# Designing a nanobody against a RelE/ParE family toxin

The target is a RelE/ParE family toxin from a type II toxin-antitoxin system of Candidatus Uhrbacteria.

Target sequence: MFQVFISDDAGEFVRSLPKDAREKMKDIFRALQFYPQTKHLRMKKLTGQEVFRIRVGRYRILCEIDGKMCRIDINAINDRKDVYR

Starting nanobody: QVQLQESGGGLVQAGGSLRLSCTTSGLTSGPNFMSWFRQAPGEEREFVGAIIWSLGRADYADSVKGRFTISRDNAKNTFYLQMNSLKTEDTAVYYCAAVGGDGLDVNPSNVYWGQGTQVTVSS

Structure prediction before any mutation:
């Protein structure tokens, strides 16, 4: 099983979401513990390394997966409309 | 305290069907994510399928795709595994799993397992 670590920024973003969206995010984080059994997530590897994007409606989750340490780091969550970083 | 209880296992002939149940209690937001695993003697636990109800999305192991389906009765806090076209290779103890906790501090210690139900498929 994987442990999922949520960055301070991502955690604050999730806490600011409407209830329905917040609960969906939490369920996705729970499901990520079962990686690689995650085909029910819209998950795409972005590089030749272990960096992934998960799409959830208008939101995008950026994460890193370390299979050796059984660790997933949720680095950022972005709204599609706010992609100005 | 989170509790999961499987039921519905038994002896069935190859080609037959069974429906397993997983009743949950102690989950604050209800059973929105759950997974089924199985374990044959002398083997590691094997993923069977999982579902996220809020997304309406399920994933299944290749060995069971098209034969097994996960469903839910939210009013009874119960998940089901419908198993059709059973093969002798499906013989195993079947476990359901759910995740507790607040969802922002996600740790393997928050994964809860049932005690398992035996499925035996005879030829």
């Amino acid at each position: 099983m994987f442990q999922v670590f949520i960055s301070d920024d991502a955690g604050e973003f999730v806490r600011s979401l409407p209830k329905d969206a917040r609960e969906k995010m939490k369920d996705i984080f729970r499901a990520l513990q079962f990686y690689p059994q995650t085909k029910h997530l819209r998950m795409k590897k972005l590089t030749g390394q272990e960096v992934f994007r998960i799409r959830v409606g208008r939101y995008r989750i950026l994460c890193e997966i370390d299979g050796k340490m059984c660790r997933i780091d949720i680095n950022a969550i972005n709204d599609r409309k706010d992609v100005y970083r | 305290q989170v509790q999961l209880q499987e039921s519905g296992g038994g002896l069935v002939q190859a080609g037959g069907s069974l429906r397993l149940s997983c009743t949950t209690s102690g989950l604050t937001s209800g059973p929105n994510f759950m997974s089924w695993f199985r374990q044959a003697p002398g083997e590691e636990r094997e993923f069977v399928g999982a579902i996220i109800w809020s997304l309406g999305r399920a994933d299944y192991a290749d060995s069971v795709k098209g034969r097994f389906t996960i469903s839910r009765d939210n009013a009874k806090n119960t998940f089901y595994l419908q198993m059709n076209s059973l093969k002798t290779e499906d013989t195993a103890v079947y476990y359901c799993a759910a995740v507790g906790g607040d969802g922002l501090d996600v740790n393997p210690s928050n994964v809860y397992w049932g005690q398992g139900t035996q499925v035996t498929v005879s030829s």

The site spans the target's N-terminal strand around V4, a helix running through K24, D27, R30 and F34, and the loop carrying Q37 and H40. Numbering is sequential along each chain rather than by an antibody scheme, and residues are the nanobody's unless marked as the target's. All structures and binding effects here come from computation, not experiment. Each step mutates the working design, the best so far.

## Across the CDR loops

Step 1. What is your verdict on R57I with V106I: a help, a hindrance, or neither for binding?

Result: A large hindrance, as predicted. In CDR2, R57 lies against target H40 and close to the like-charged R42. In CDR3, V106 pairs its backbone with target V4 and nestles against F29 and Q33. The variant cannot be placed reliably, so neither isoleucine can be singled out.

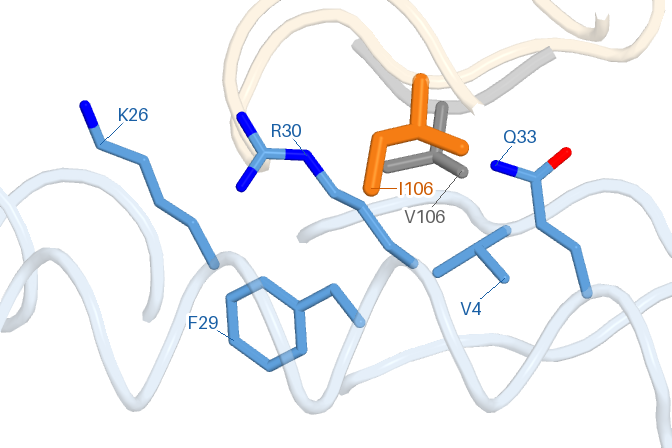
V106I near target V4, F29 and Q33, with the old side chain gray, the new one orange and target residues blue. Throughout, dashed lines are the polar contacts of just the one model drawn; a bond that most other predictions lack is treated as absent in the text.

Step 2. Are I52Q, G103D and N107S expected to increase affinity?

Result: No; a large decrease is expected, with no dependable model of the complex. I52 in CDR2 rests on target A31, H40 and L41, while in CDR3, G103 skims target F29 and N107 meets Q3. A polar glutamine may suit the largely nonpolar patch under I52 poorly.

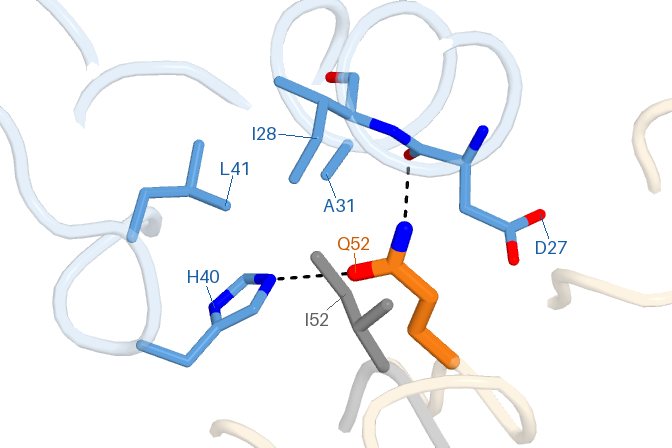
I52Q among target A31, H40 and L41.

Step 3. Compared with the working design, do S29K and G101D improve binding?

Result: No, predicted binding declines. K29 in CDR1 forms a salt bridge with target E23. D101 forms salt bridges with target K26 and R30, where glycine offered a backbone hydrogen bond to R30. However, CDR3 loses its backbone bonds from D102 to target K26 and from V106 to target V4, so the charge pairs may come at the cost of the loop's fit.

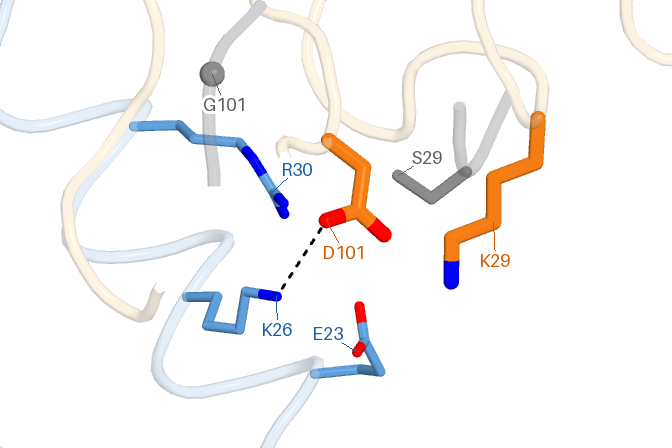
G101D and S29K with target E23, K26 and R30, the old binder laid onto the new pose.

Step 4. Is the R57K, D102T variant better, worse, or the same?

Result: Worse, by prediction. K57 keeps the positive charge and touches target H40, though no longer R42. T102 only grazes target K26, and the backbone hydrogen bond made by D102 is gone, which may contribute to the decline.

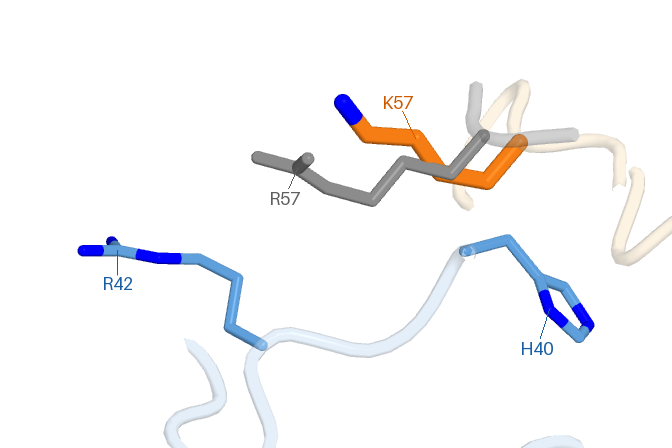
R57K beside target H40 and R42.

Step 5. Is binding preserved with N32H and L104Y?

Result: Yes, essentially preserved in the model. Like the asparagine, H32 in CDR1 only brushes target D27. Y104 keeps the leucine's contacts with target V14, R15 and K26 but gives up I6 and F29. This patch seems to accept a ring without rewarding it, and the working design stays unchanged.

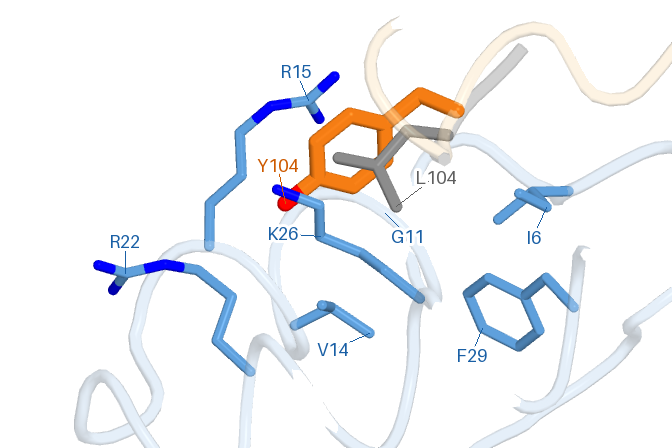
L104Y among target I6, V14, R15, K26 and F29.

Step 6. Do L55G and R57K help, hinder, or do neither?

Result: They are predicted to hinder, and the pose is uncertain. Glycine removes the CDR2 side chain that covers target K24 and I28, a plausible loss of nonpolar contact. Yet R57K also features in the decline of step 4, so the blame may be shared.

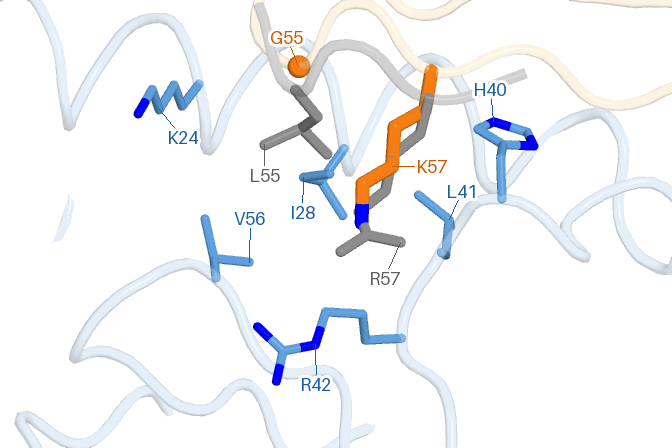
L55G and R57K near target K24, I28, H40 and R42.

## CDR1, CDR2 and the target helix

Step 7. Are F33V, R57T and N107G expected to increase affinity?

Result: Yes, an increase is expected. In CDR1, F33 lay on target A31 and F34; the smaller V33 sits against D27, R30 and A31, and neighboring N32 gains a hydrogen bond to target D27. T57 removes the positive charge near target R42 and hydrogen-bonds to the H40 backbone. G107 trades contact with target Q3 for a backbone bond to Q33. Any of these could contribute, and all three mutations enter the working design.

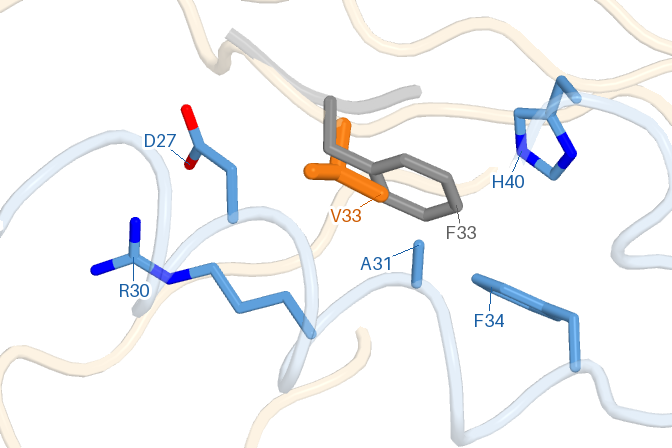
F33V against target D27, R30, A31 and F34.

Step 8. Do S54A, T57I and G107P improve on the new working design?

Result: No, predicted binding declines sharply, and no trustworthy pose emerges. Alanine lacks the hydroxyl that S54 offers target D27, and isoleucine lacks the one T57 offers the target H40 backbone. Proline restricts the backbone that reached target Q33. Their separate costs are unknown.

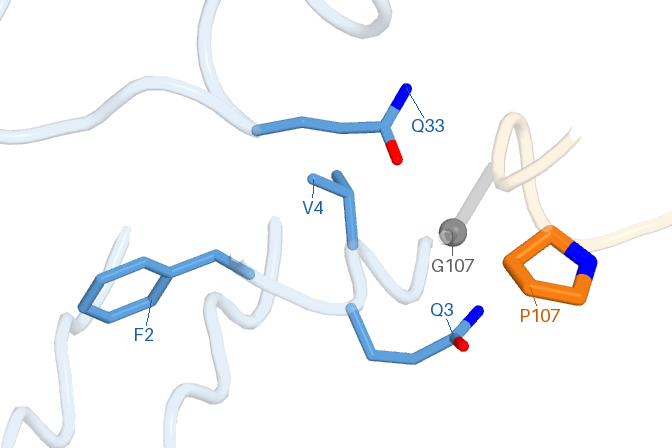
G107P near target Q3, V4 and Q33, the variant laid onto the earlier design's pose.

Step 9. Is the V33F, T57S, A58T variant better, worse, or the same?

Result: Worse in the model. S57 keeps the bond to the target H40 backbone, and position 58 remains marginal. F33 reaches target F34 and H40 but leaves D27 and R30, and N32 loses its bond to target D27. The ring may prevent CDR1 from sitting close to the helix.

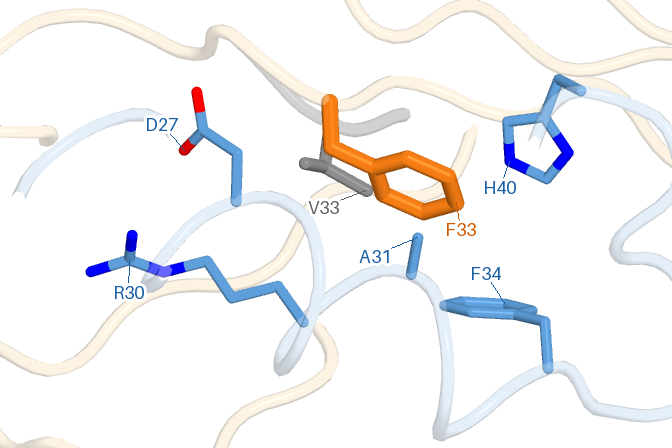
V33F with target D27, R30, A31, F34 and H40.

Step 10. Is binding preserved with V33F and D102E?

Result: No, it is predicted to be reduced. F33 again shifts contact toward target F34, and the N32 bond to target D27 again disappears. E102 keeps its charge but only skims target K26 and R30, without the backbone bond that D102 made.

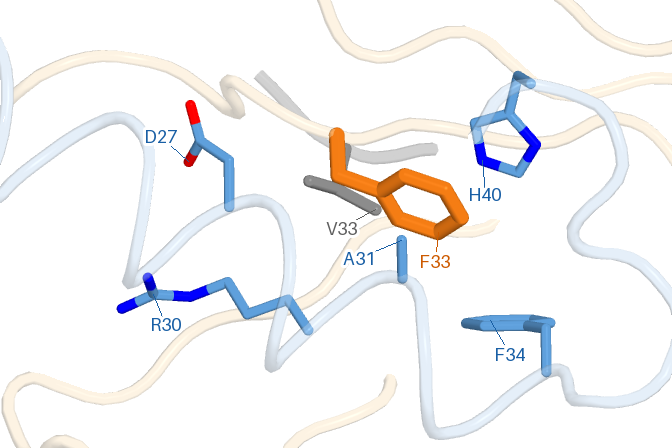
V33F beside target D27, R30, A31 and F34.

## CDR2, CDR3 and the edges of the site

Step 11. What is your verdict on L55W with G100Q: help, hindrance, or neither?

Result: Neither, really, by prediction. W55 keeps target K24 and I28, extends to V56, G57 and Y59, and hydrogen-bonds to the K24 backbone. Q100, like glycine, scarcely meets target R30. Meanwhile I52 loses target L41 and T57 loses its hydrogen bond, perhaps cancelling the gains. Neither mutation is kept.

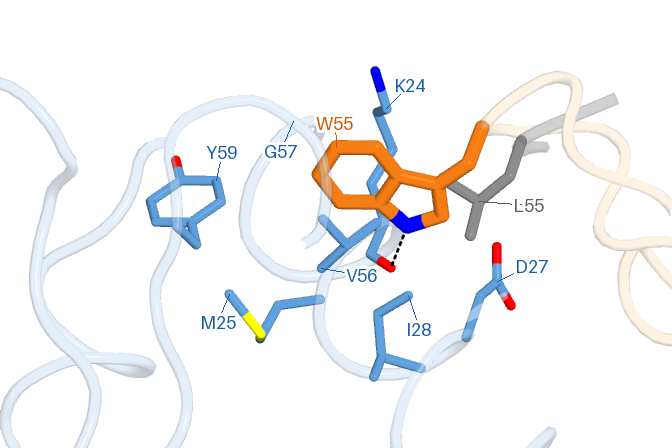
L55W among target K24, I28, V56, G57 and Y59.

Step 12. Are D59E and D105A expected to increase affinity?

Result: No; a decrease is expected. D59 bonds to the target K39 backbone, and the longer E59 adds bonds to the T38 backbone and H40. But A105 cannot replace the bond from D105 to the target I6 backbone, and T57 loses its bond too. Those losses may outweigh the richer loop contact.

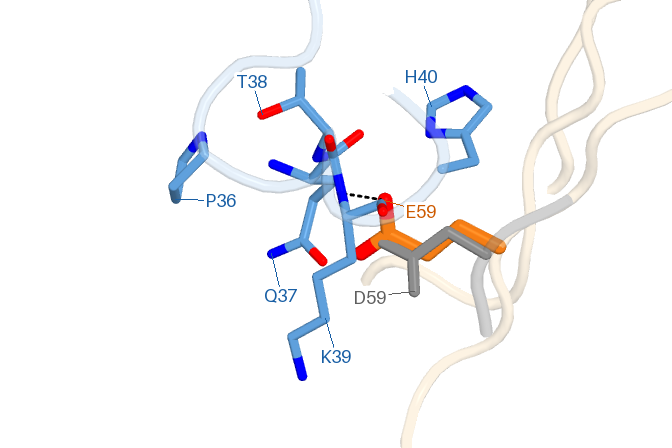
D59E along target Q37, T38, K39 and H40.

Step 13. Compared with the working design, do T57I and P108G improve binding?

Result: No, modelled binding declines. I57 still touches target H40 but cannot hydrogen-bond through its side chain. G108 gives up the proline's contacts with target M1 and Q3 and probably loosens CDR3; V106 also loses a backbone bond to target Q3.

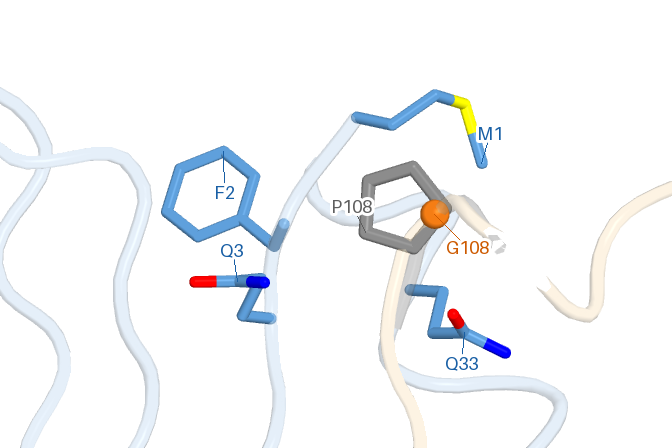
P108G near target M1, Q3 and Q33.

## CDR3 and the surface around target F34

Step 14. Is the D102F, D105N variant better, worse, or the same?

Result: Worse, as computed. The bonds from these positions to target K26 and the I6 backbone both survive, so the contacts do not explain it. One possibility is that removing two negative charges weakens attraction to a surface bearing target R15, K26 and R30.

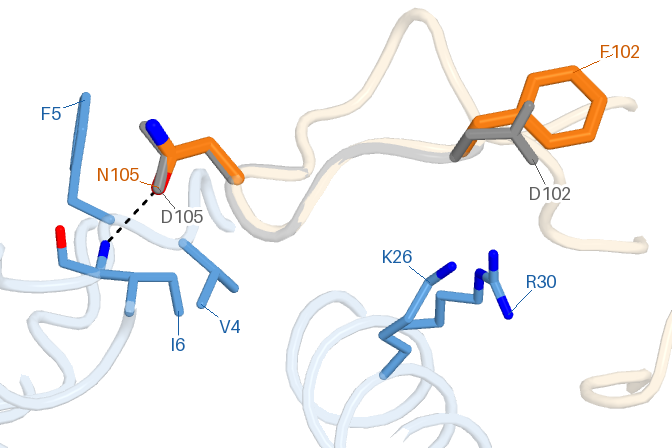
D102F and D105N near target I6, K26 and R30.

Step 15. Is binding preserved with V33F, G101S and D105N?

Result: No, predicted binding is reduced. S101 and N105 keep their bonds to target R30 and I6. F33 once more leaves target D27 and R30, and the N32 bond goes with it. That recurrence with different partners points to valine as the better fit, although V33F is never tested alone.

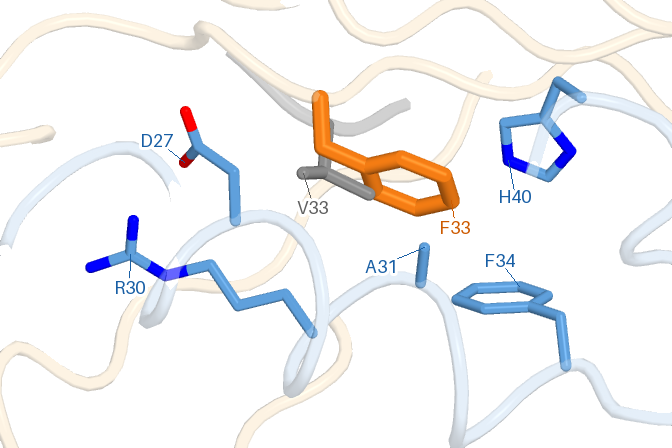
V33F near target D27, R30, A31 and F34.

Step 16. Do V99D, D102W and G107H help, hinder, or do neither?

Result: They are predicted to hinder greatly, leaving the pose unresolved. V99D puts a charge where valine lies against target R30 and F34. The other mutations add rings where the backbone approaches target K26 and Q33. Lost nonpolar contact and crowding are both plausible causes.

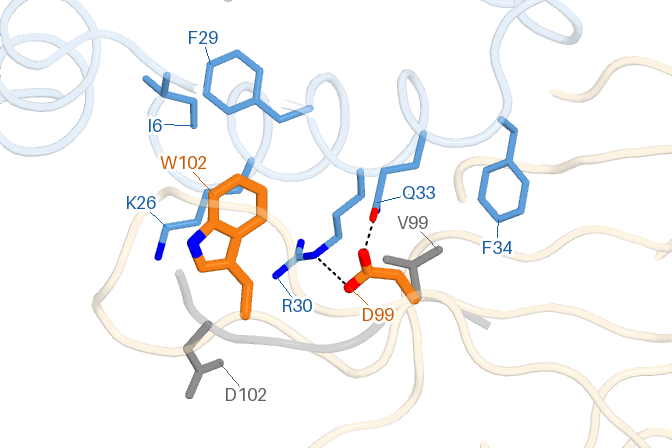
V99D and D102W near target K26, R30, Q33 and F34.

Step 17. Are G103W and P108F expected to increase affinity?

Result: No; a large decrease is expected. Where glycine only brushed target K26, W103 presses against V4, F29 and R30. The bonds from D102 to target K26 and from D105 to target I6 vanish, suggesting that the added bulk displaces the loop. F108 loses target M1 and hardly reaches Q3.

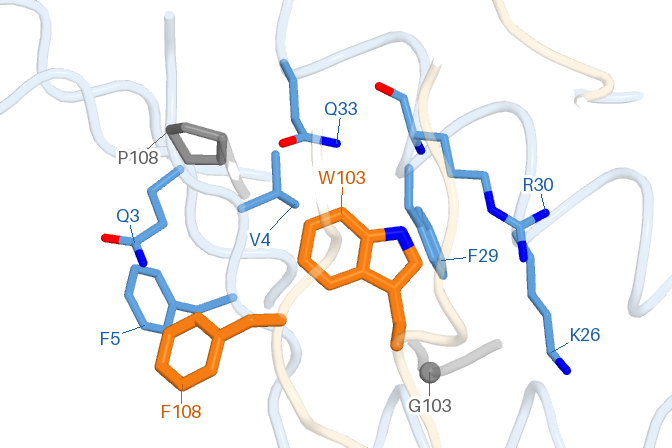
G103W and P108F with target Q3, V4, F29 and R30.

Step 18. Do L55T, T57A and G101Y improve on the working design?

Result: No, predicted binding declines steeply, with no reliable placement. T55 offers less nonpolar surface to target K24 and I28, A57 lacks the hydroxyl for target H40, and Y101 adds bulk where the backbone meets target R30. Any of these could matter.

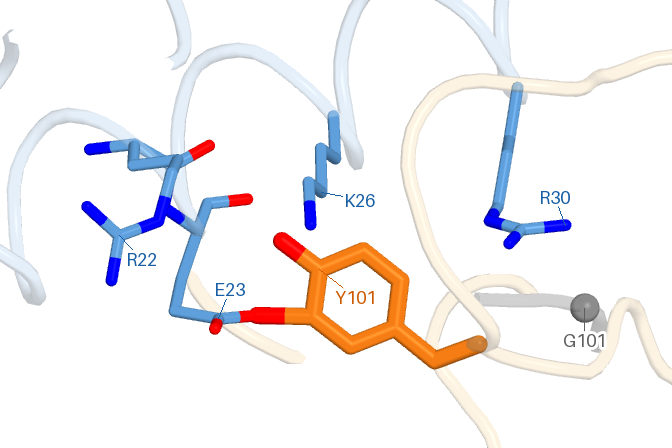
G101Y near target R22, E23, K26 and R30.

Step 19. Is the S35D, G100I variant better, worse, or the same?

Result: Better, by prediction. D35, beside CDR1's V33, makes fuller contact with target F34 than serine did, while I100 has no lasting target contact. A50, A97 and V111 gain contact with target H40, F34 and Q33 respectively, though D59 loses its bond to target K39. Aspartate is an unusual partner for an aromatic ring, so the gain may reflect indirect reshaping by either mutation. Both are kept.

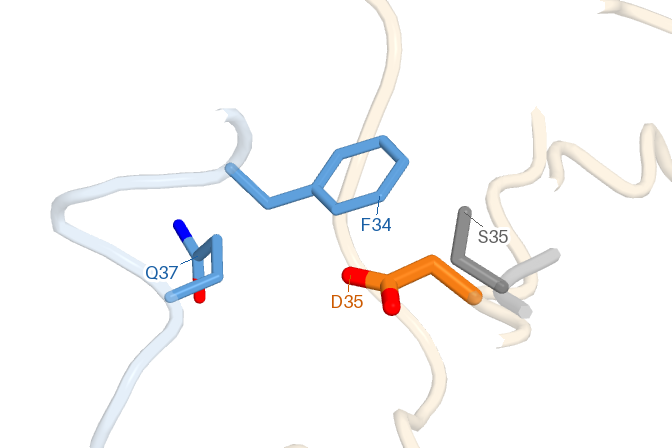
S35D near target F34 and Q37.

## What the target wants

The best design overall carries F33V, S35D, R57T, G100I and N107G. It is predicted to bind far better than the start, with a confidently modelled interface.

Final sequence: QVQLQESGGGLVQAGGSLRLSCTTSGLTSGPNVMDWFRQAPGEEREFVGAIIWSLGTADYADSVKGRFTISRDNAKNTFYLQMNSLKTEDTAVYYCAAVIGDGLDVGPSNVYWGQGTQVTVSS

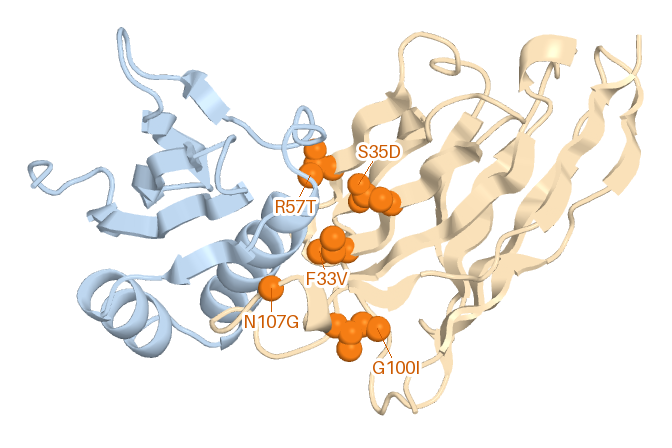
The whole final complex, with the target pale blue, the binder pale orange and side chains that differ from the start as orange spheres.

Along the target helix, the predictions favor a compact valine at 33, with N32 and S54 hydrogen-bonding to target D27. Target F34 is surrounded by nonpolar F37, A97, V99 and V111, together with D35. In CDR2, they favor hydrophobic side chains at 52 and 55, and a small, uncharged hydroxyl side chain at 57 facing the target H40 backbone.

In CDR3, they favor glycines at 101, 103 and 107, a large hydrophobic residue at 104, V106 pairing its backbone with target V4, and proline at 108. Keeping aspartates at 102 and 105 also looks prudent, since every variant replacing either is predicted to bind less well.

The predictions argue against phenylalanine at 33, stripping the side chain from 55, and bulky rings at those CDR3 glycines. Because the mutations come in groups, these preferences remain inferences. Across the steps, added salt bridges or aromatic contacts bring no predicted gain when existing backbone hydrogen bonds are lost along with them.